# Swapping side chains in a minibinder for pyridoxal phosphate homeostasis protein

The target is pyridoxal phosphate homeostasis protein.

Target sequence: MDKPPVDIRANIENVRERIAKAAERAGRDPSEILLVGATKQVPVERIREAIACGLTDFGENYVQEAIPKIEQIGPGVRWHFIGSLQRNKAKHVVGRFCLVHSVDSLELGAELGRRASAAGLVIPVLVEVNVGGESTKSGVPPEEALELIEKLRSVQGISVSGLMGIPPPTADPEQARPYFRTLKSLFDQLDNECRQYLSMGMSADFEQAIEEGANLVRIGTSIFGPRTR

Starting binder: MTQLELYERFKEFLREKGYDPRDYNALIYETIPFTVRVAKYEGIDDYLEIAKKYAKLEYSGKRAEVLLEFGKFVKEKGLENFNKNQ

Predicted starting complex, target first:
């Protein structure tokens, strides 16, 4: 027997309830948490179902995949770029994405700023922190994050708006908490204008991330089901 | 109206109401441009109705209040041209 179809409405309702309970356990207002639906390898029709269920924010990892989706769906939702971004792709991101979570170098920030300024825009960015220290992963080391932010604040055309991080994989989501605390500690050191978004927490660990201070969570499989390709 | 002009008009609104624009970067660079684009695309002349819809999605209650206050200001002052014929 084939699996039943994914029930996106029920999944979004379940995720929102779990967000609310995690926020309440942490003494926070649930409305403080931005839910971003992670849509890599998700067809446009499933994204349209999520829109019909009230989801307004979607995260894409790859420019080539994202552009056709953005064009087909049209205005009315916000697109976040949450994957690793090569400098030569910055031209495709400006004007399409409302927030880039993955800035990890001055050079990338400067290219985004140059493209945004040329387009008459300012693009908000988050600095990605390699909180796990894995040498093969994106993001700056935690000890370099604040210095990078200060350099990026001088770049015209971008607005440094916070941090993003992805802990190493763990079997137990409680094991992600020390990484979330590291990110929260860095976030709390930011000036007000840069202390807007703390983007951390995904399907396996967003409840723990919220309890540790996340205000933006990136949820894929808990909404859209396992990727079927 | 250009996006740079929209940012500055909203920053001026913030200052007039006694807000520090540096606390509102998400509104300035994300929410206001987004809501203006939606109003234009959907042909909605009453920006306050768009502001009410999207205030529910704001990260903090204070930003939701400021978005609503801006929506009321736009309606009261007749500044709807920034969402028409753009």
């Amino acid at each position: 027997m084939d699996k039943p179809p994914v029930d996106i409405r029920a999944n979004i309702e379940n995720v929102r309830e779990r967000i609310a309970k995690a926020a309440e356990r942490a003494g926070r207002d649930p409305s403080e948490i931005l839910l971003v639906g992670a849509t890599k390898q998700v067809p446009v029709e499933r994204i349209r179902e999520a829109i019909a269920c009230g989801l307004t924010d979607f995260g894409e990892n790859y420019v080539q995949e994202a552009i056709p989706k953005i064009e087909q769906i049209g205005p009315g939702v916000r697109w976040h770029f949450i994957g690793s971004l090569q400098r030569n792709k910055a031209k495709h991101v400006v004007g399409r994405f409302c927030l880039v979570h993955s800035v990890d170098s001055l050079e990338l920030g400067a290219e985004l700023g140059r493209r945004a300024s040329a387009a008459g825009l300012v693009i908000p960015v988050l600095v990605e922190v390699n909180v796990g220290g894995e040498s093969t992963k994106s993001g700056v080391p935690p000890e370099e994050a604040l210095e990078l932010i200060e350099k990026l604040r001088s770049v015209q055309g971008i607005s440094v708006s916070g941090l993003m991080g992805i802990p190493p994989p763990t079997a137990d989501p409680e094991q992600a908490r020390p990484y979330f605390r590291t990110l929260k500690s860095l976030f709390d050191q930011l000036d007000n204008e840069c202390r807007q978004y703390l983007s951390m927490g995904m399907s396996a660990d967003f409840e723990q991330a919220i309890e540790e201070g996340a205000n933006l969570v990136r949820i894929g499989t808990s909404i859209f089901g396992p990727r079927t390709r | 109206m250009t996006q740079l002009e929209l940012y500055e008009r909203f920053k001026e609104f913030l200052r007039e109401k006694g807000y520090d624009p540096r606390d509102y970067n998400a509104l300035i660079y994300e929410t206001i441009p987004f809501t203006v684009r939606v109003a234009k695309y959907e042909g909605i002349d009453d920006y306050l109705e768009i502001a009410k819809k999207y205030a529910k999605l704001e990260y903090s209650g204070k930003r939701a209040e400021v978005l609503l206050e801006f929506g009321k200001f736009v309606k009261e002052k007749g500044l709807e041209n920034f969402n028409k014929n753009q």

Every structure and every verdict on binding here comes from computation rather than from experiment.

## F34->D

F34, on the binder's second helix, rests against target G76, V77 and R78. Can aspartate take its place?

The swap comes out far behind in the prediction, with no reliable bound arrangement. A negative charge might seem to suit R78, but it apparently cannot replace a ring's broad contact.

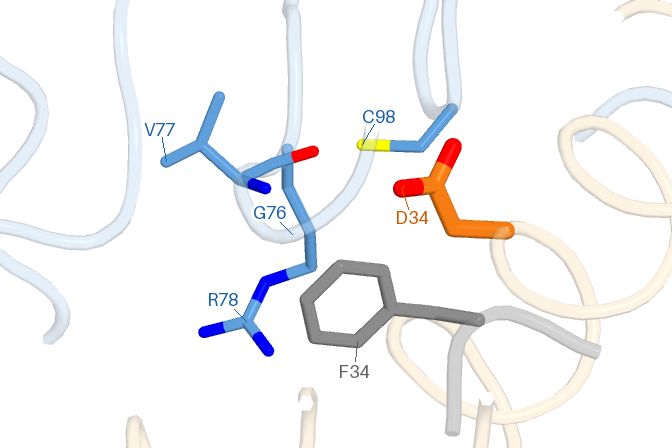
F34->D beside target G76, V77, R78 and C98, with the old side chain gray, the new one orange and target residues blue. Each close-up shows one of several predicted models, with close polar atoms joined by dashes; a bond that most other predictions lack is treated as absent in the text.

## Y41->F

Binder Y41, farther along that helix, lies against target P75. What happens when its hydroxyl is removed?

The variant comes out about level with the parent sequence, which stays unchanged. Phenylalanine still meets P75, suggesting that the ring does the work.

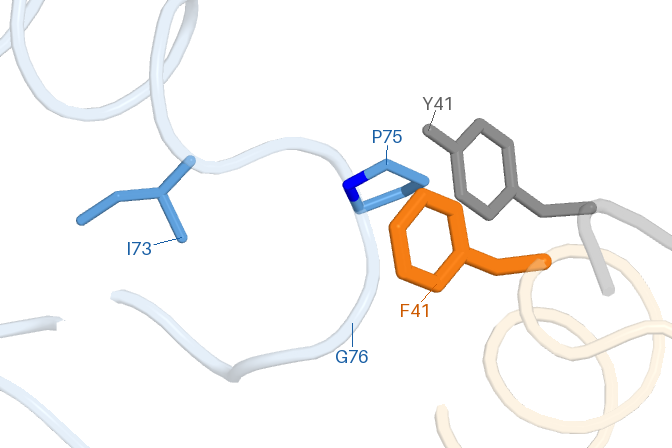
Y41->F near target I73, P75 and G76.

## Y41->W

How does tryptophan compare with binder Y41 as a partner for target P75?

It falls far behind in the prediction, and the binder has no dependable placement. Since both single rings are tolerated, the larger double ring probably fits poorly.

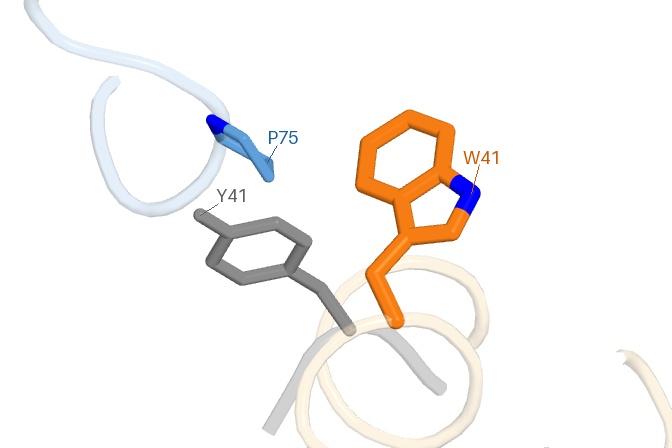
Y41->W laid onto the earlier design's pose, beside target P75.

## Y7->T

On the binder's first helix, Y7 contacts target L121 and V122 and hydrogen-bonds to the V122 backbone. What does threonine do here?

The prediction puts it far behind, without a convincing complex. Threonine also carries a hydroxyl, but is likely too short to reach that backbone or cover the two nonpolar side chains.

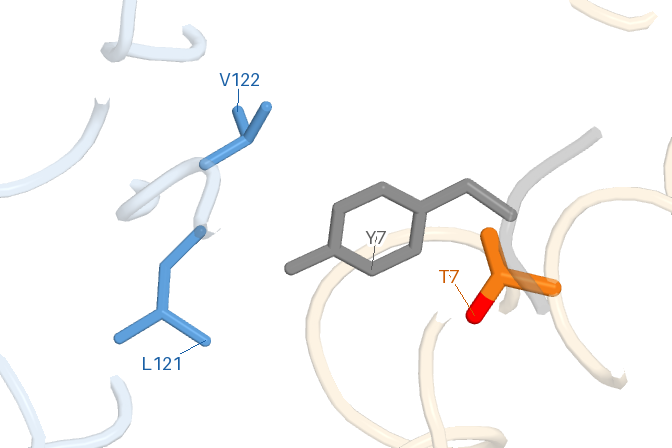
Y7->T overlaid on the earlier design's pose, with target L121 and V122.

## Y29->T

Binder Y29, in the second helix, spans target V122, P124 and S159. How does threonine fare in its place?

This step comes out far behind the parent sequence. The model cannot place the binder with confidence, plausibly because a small side chain leaves this largely nonpolar patch uncovered.

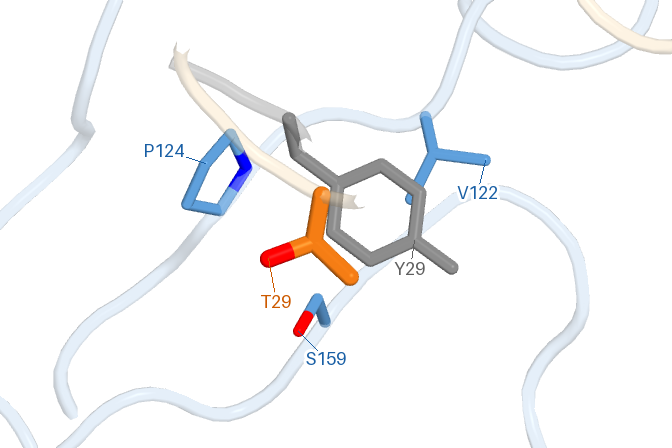
Y29->T facing target V122, P124 and S159.

## L4->T

L4, in the binder's first helix, sits against target G120. What follows from a smaller, more polar residue?

Threonine comes out behind in the prediction, and the docking becomes uncertain. Glycine leaves its backbone accessible, and leucine may cover that surface better.

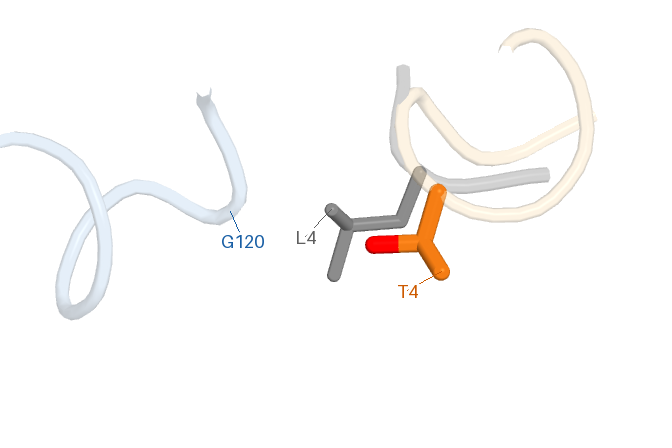
L4->T next to target G120.

## R22->S

R22, in the binder's second helix, only grazes target N192, E193 and Q196. Does shortening it to serine matter?

It does: the variant lands far behind in the prediction and lacks a trustworthy pose. Such slight contacts do not explain the loss, though longer-range attraction to E193 might contribute.

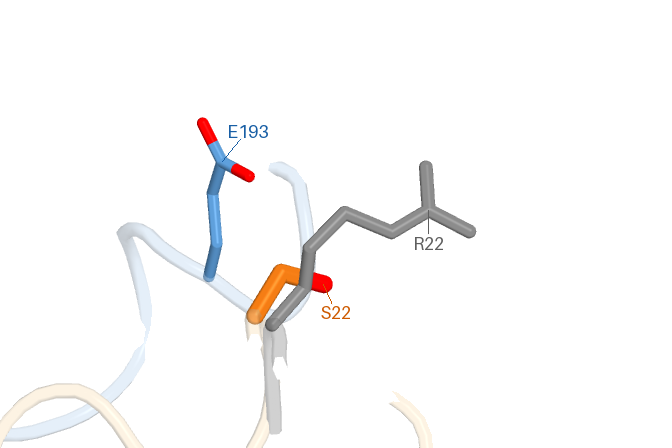
R22->S laid onto the earlier design's pose, near target E193.

## Y59->V

Binder Y59 sits in a loop and touches target E32. What comes of trading its ring for valine?

Valine comes out ahead in the prediction and enters the parent sequence. It keeps E32 and adds target L34, although binder N25 loses a hydrogen bond to target S159. A compact, branched side chain may let the loop settle closer to nonpolar surface.

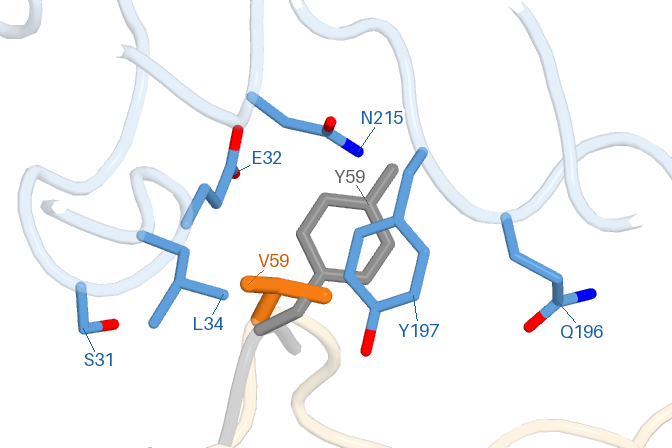
Y59->V among target S31, E32, L34, Q196, Y197 and N215.

## D23->N

D23, in the binder's second helix, hydrogen-bonds to target N192. How does its neutral counterpart compare?

The prediction places asparagine ahead, so this swap is carried forward too. N23 merely brushes target N192 and Q196, and the contacts do not account for the gain. Removing a negative charge near target E193 is one possible reason.

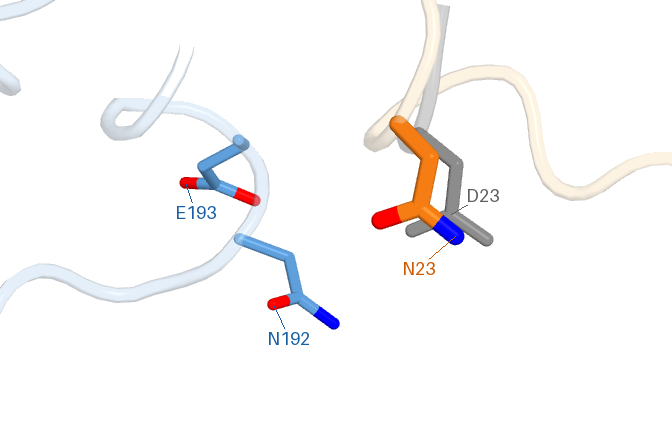
D23->N beside target N192 and E193.

## L4->E

What if binder L4, which covers target G120, becomes glutamate?

The design comes out far behind its parent sequence. Glutamate hardly reaches G120, and binder V59 loses contact with target E32. Together with the threonine result, this suggests that position 4 needs nonpolar bulk.

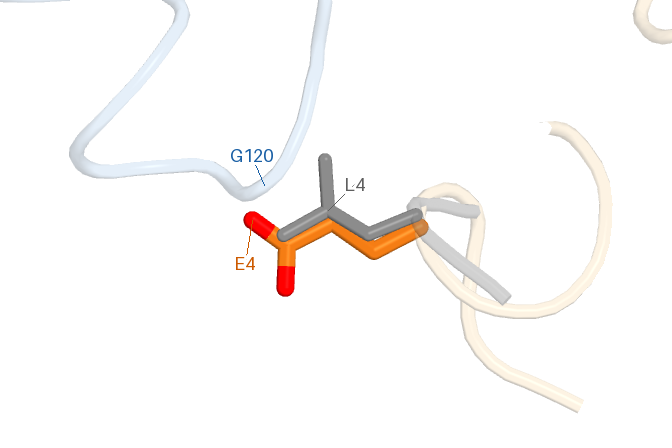
L4->E at target G120.

## N23->F

Binder N23 makes only glancing contact with target N192 and Q196. What does a large aromatic group change?

Phenylalanine ends up far behind in the prediction, even though it settles against N192. A hydrophobic ring may be a poor match for these polar neighbours, so added contact need not help.

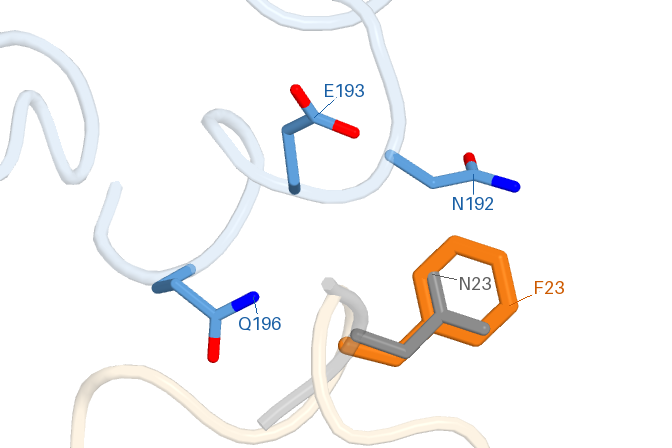
N23->F with target N192, E193 and Q196.

## Y7->N

Binder Y7 lies across target L121 and V122 and bonds to the latter's backbone. Can asparagine, another hydrogen-bond donor, do that job?

This swap comes out far behind in the prediction. N7 holds no stable contact, the binder shifts, and its V59 leaves target Y197. As with threonine, a polar group without tyrosine's reach and ring seems insufficient.

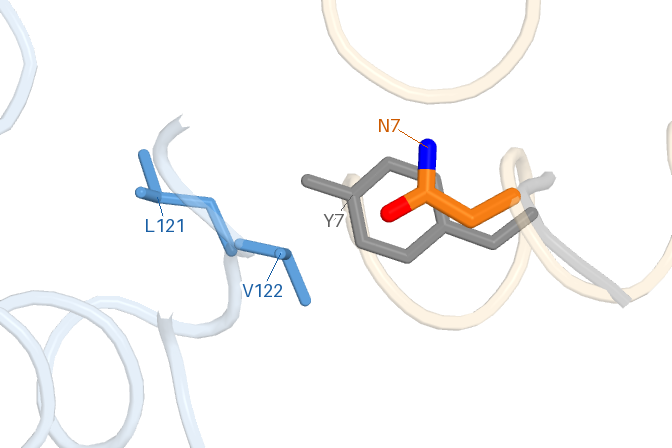
Y7->N alongside target L121 and V122.

## E30->R

In the parent sequence, E30 of the second helix contacts target R78 and C98 and hydrogen-bonds to target Y197. What does reversing its charge do?

The prediction leaves arginine far behind. It retains the C98 and Y197 interactions and forms a salt bridge with target D57, but brings positive charge close to R78. The binder shifts: its E58 pairs with R78, while its Y7, R37 and V59 lose, respectively, the backbone bond to target V122 and the contacts with target P75 and Y197. Repulsion from R78 probably triggers a rearrangement that costs more than the new salt bridges return.

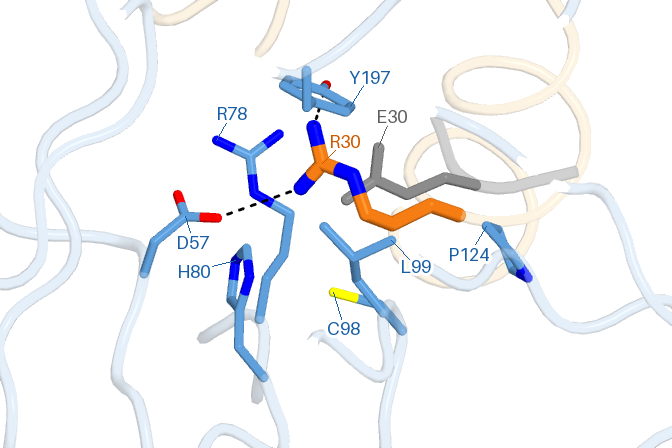
E30->R amid target D57, R78, H80, C98, L99, P124 and Y197.

## F34->H

Binder F34 covers target G76, V77 and R78. How does a smaller, polar ring perform there?

Histidine comes out ahead in the prediction and joins the parent sequence. It keeps V77 and R78 while giving up G76, and Y54 of the binder's third helix now meets R78 as well. Unlike aspartate, histidine preserves a flat ring, and its smaller size may help R78 sit against Y54.

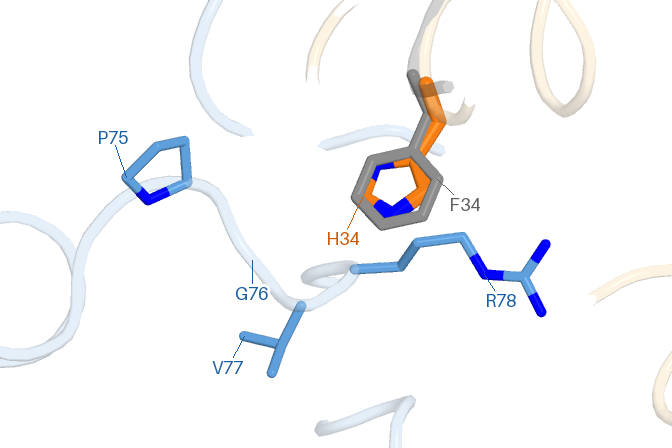
F34->H against target P75, G76, V77 and R78.

## V59->A

Binder V59 now nestles among target E32, I33, L34, Y197 and N215. What happens if it shrinks to alanine?

Alanine drops far behind in the prediction, with no credible docked arrangement. A lone methyl group probably cannot fill the space that valine occupies.

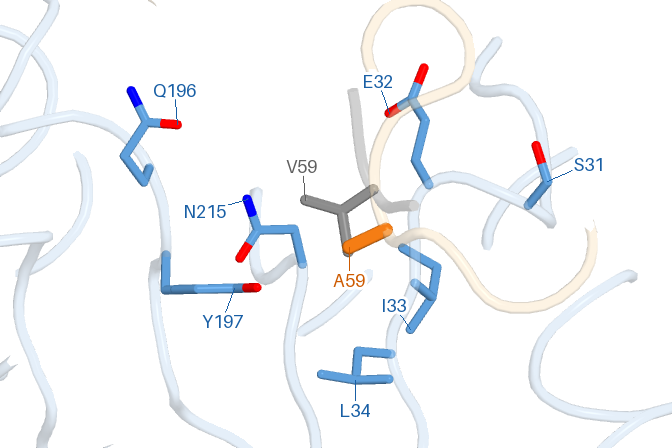
V59->A surrounded by target S31, E32, I33, L34, Q196, Y197 and N215.

## V59->R

Acidic E32 is among the target residues that binder V59 touches. How does positively charged arginine fare there?

It comes out far behind the parent sequence. Arginine contacts target E32, L34 and Y197 without forming a salt bridge, and loses I33 and N215. Binder E30 gains a hydrogen bond to Y197, but this apparently cannot offset a long, charged chain's poorer fit.

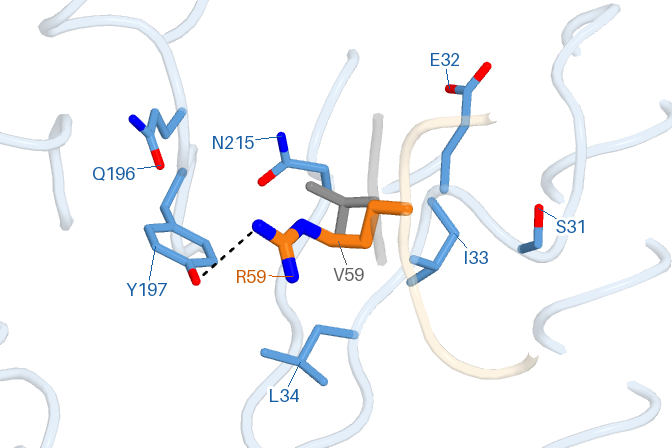
V59->R among target S31, E32, I33, L34, Q196, Y197 and N215.

## G61->R

G61, in the binder's fourth helix, has no lasting contact with the target. Does arginine make a difference?

The two designs come out about even in the prediction, and the parent sequence keeps glycine. Arginine just skims target S31, suggesting a position at the fringe of the interface.

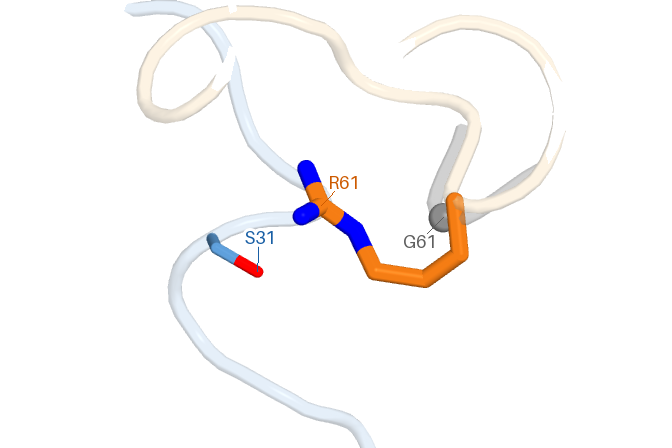
G61->R near target S31.

## D23->N + F34->H + Y59->V

The best design carries these three swaps and comes out far ahead of the starting binder in the prediction, with a confidently modelled interface.

Final binder: MTQLELYERFKEFLREKGYDPRNYNALIYETIPHTVRVAKYEGIDDYLEIAKKYAKLEVSGKRAEVLLEFGKFVKEKGLENFNKNQ

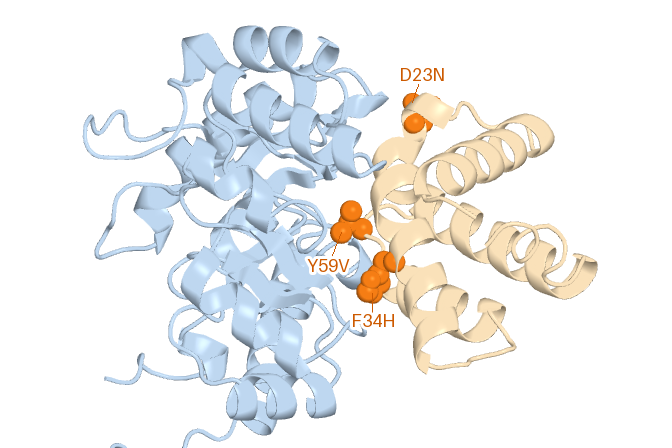
The whole final complex, with the target pale blue, the binder pale orange and the side chains from D23->N + F34->H + Y59->V as orange spheres.

## What this target wants from a binder

The predictions favor large side chains over the target's mostly nonpolar stretch from G120 to P124: leucine at binder position 4 and tyrosines at 7 and 29, with Y7 also bonding to the target backbone. Around target R78, they favor binder E30, which forms a salt bridge with it in the final model, and a ring at 34, preferably histidine, supported by binder Y54. Target P75 is suited by tyrosine or phenylalanine at binder position 41.

At loop position 59, the binder does best with compact, nonpolar valine. Near target N192 and E193, the predictions favor keeping binder R22 and placing neutral asparagine at 23.

The binder swaps they disfavor are short polar residues at 7 and 29, threonine or glutamate at 4, serine at 22, phenylalanine at 23, arginine at 30, aspartate at 34, tryptophan at 41, and either a tiny or a long charged side chain at 59.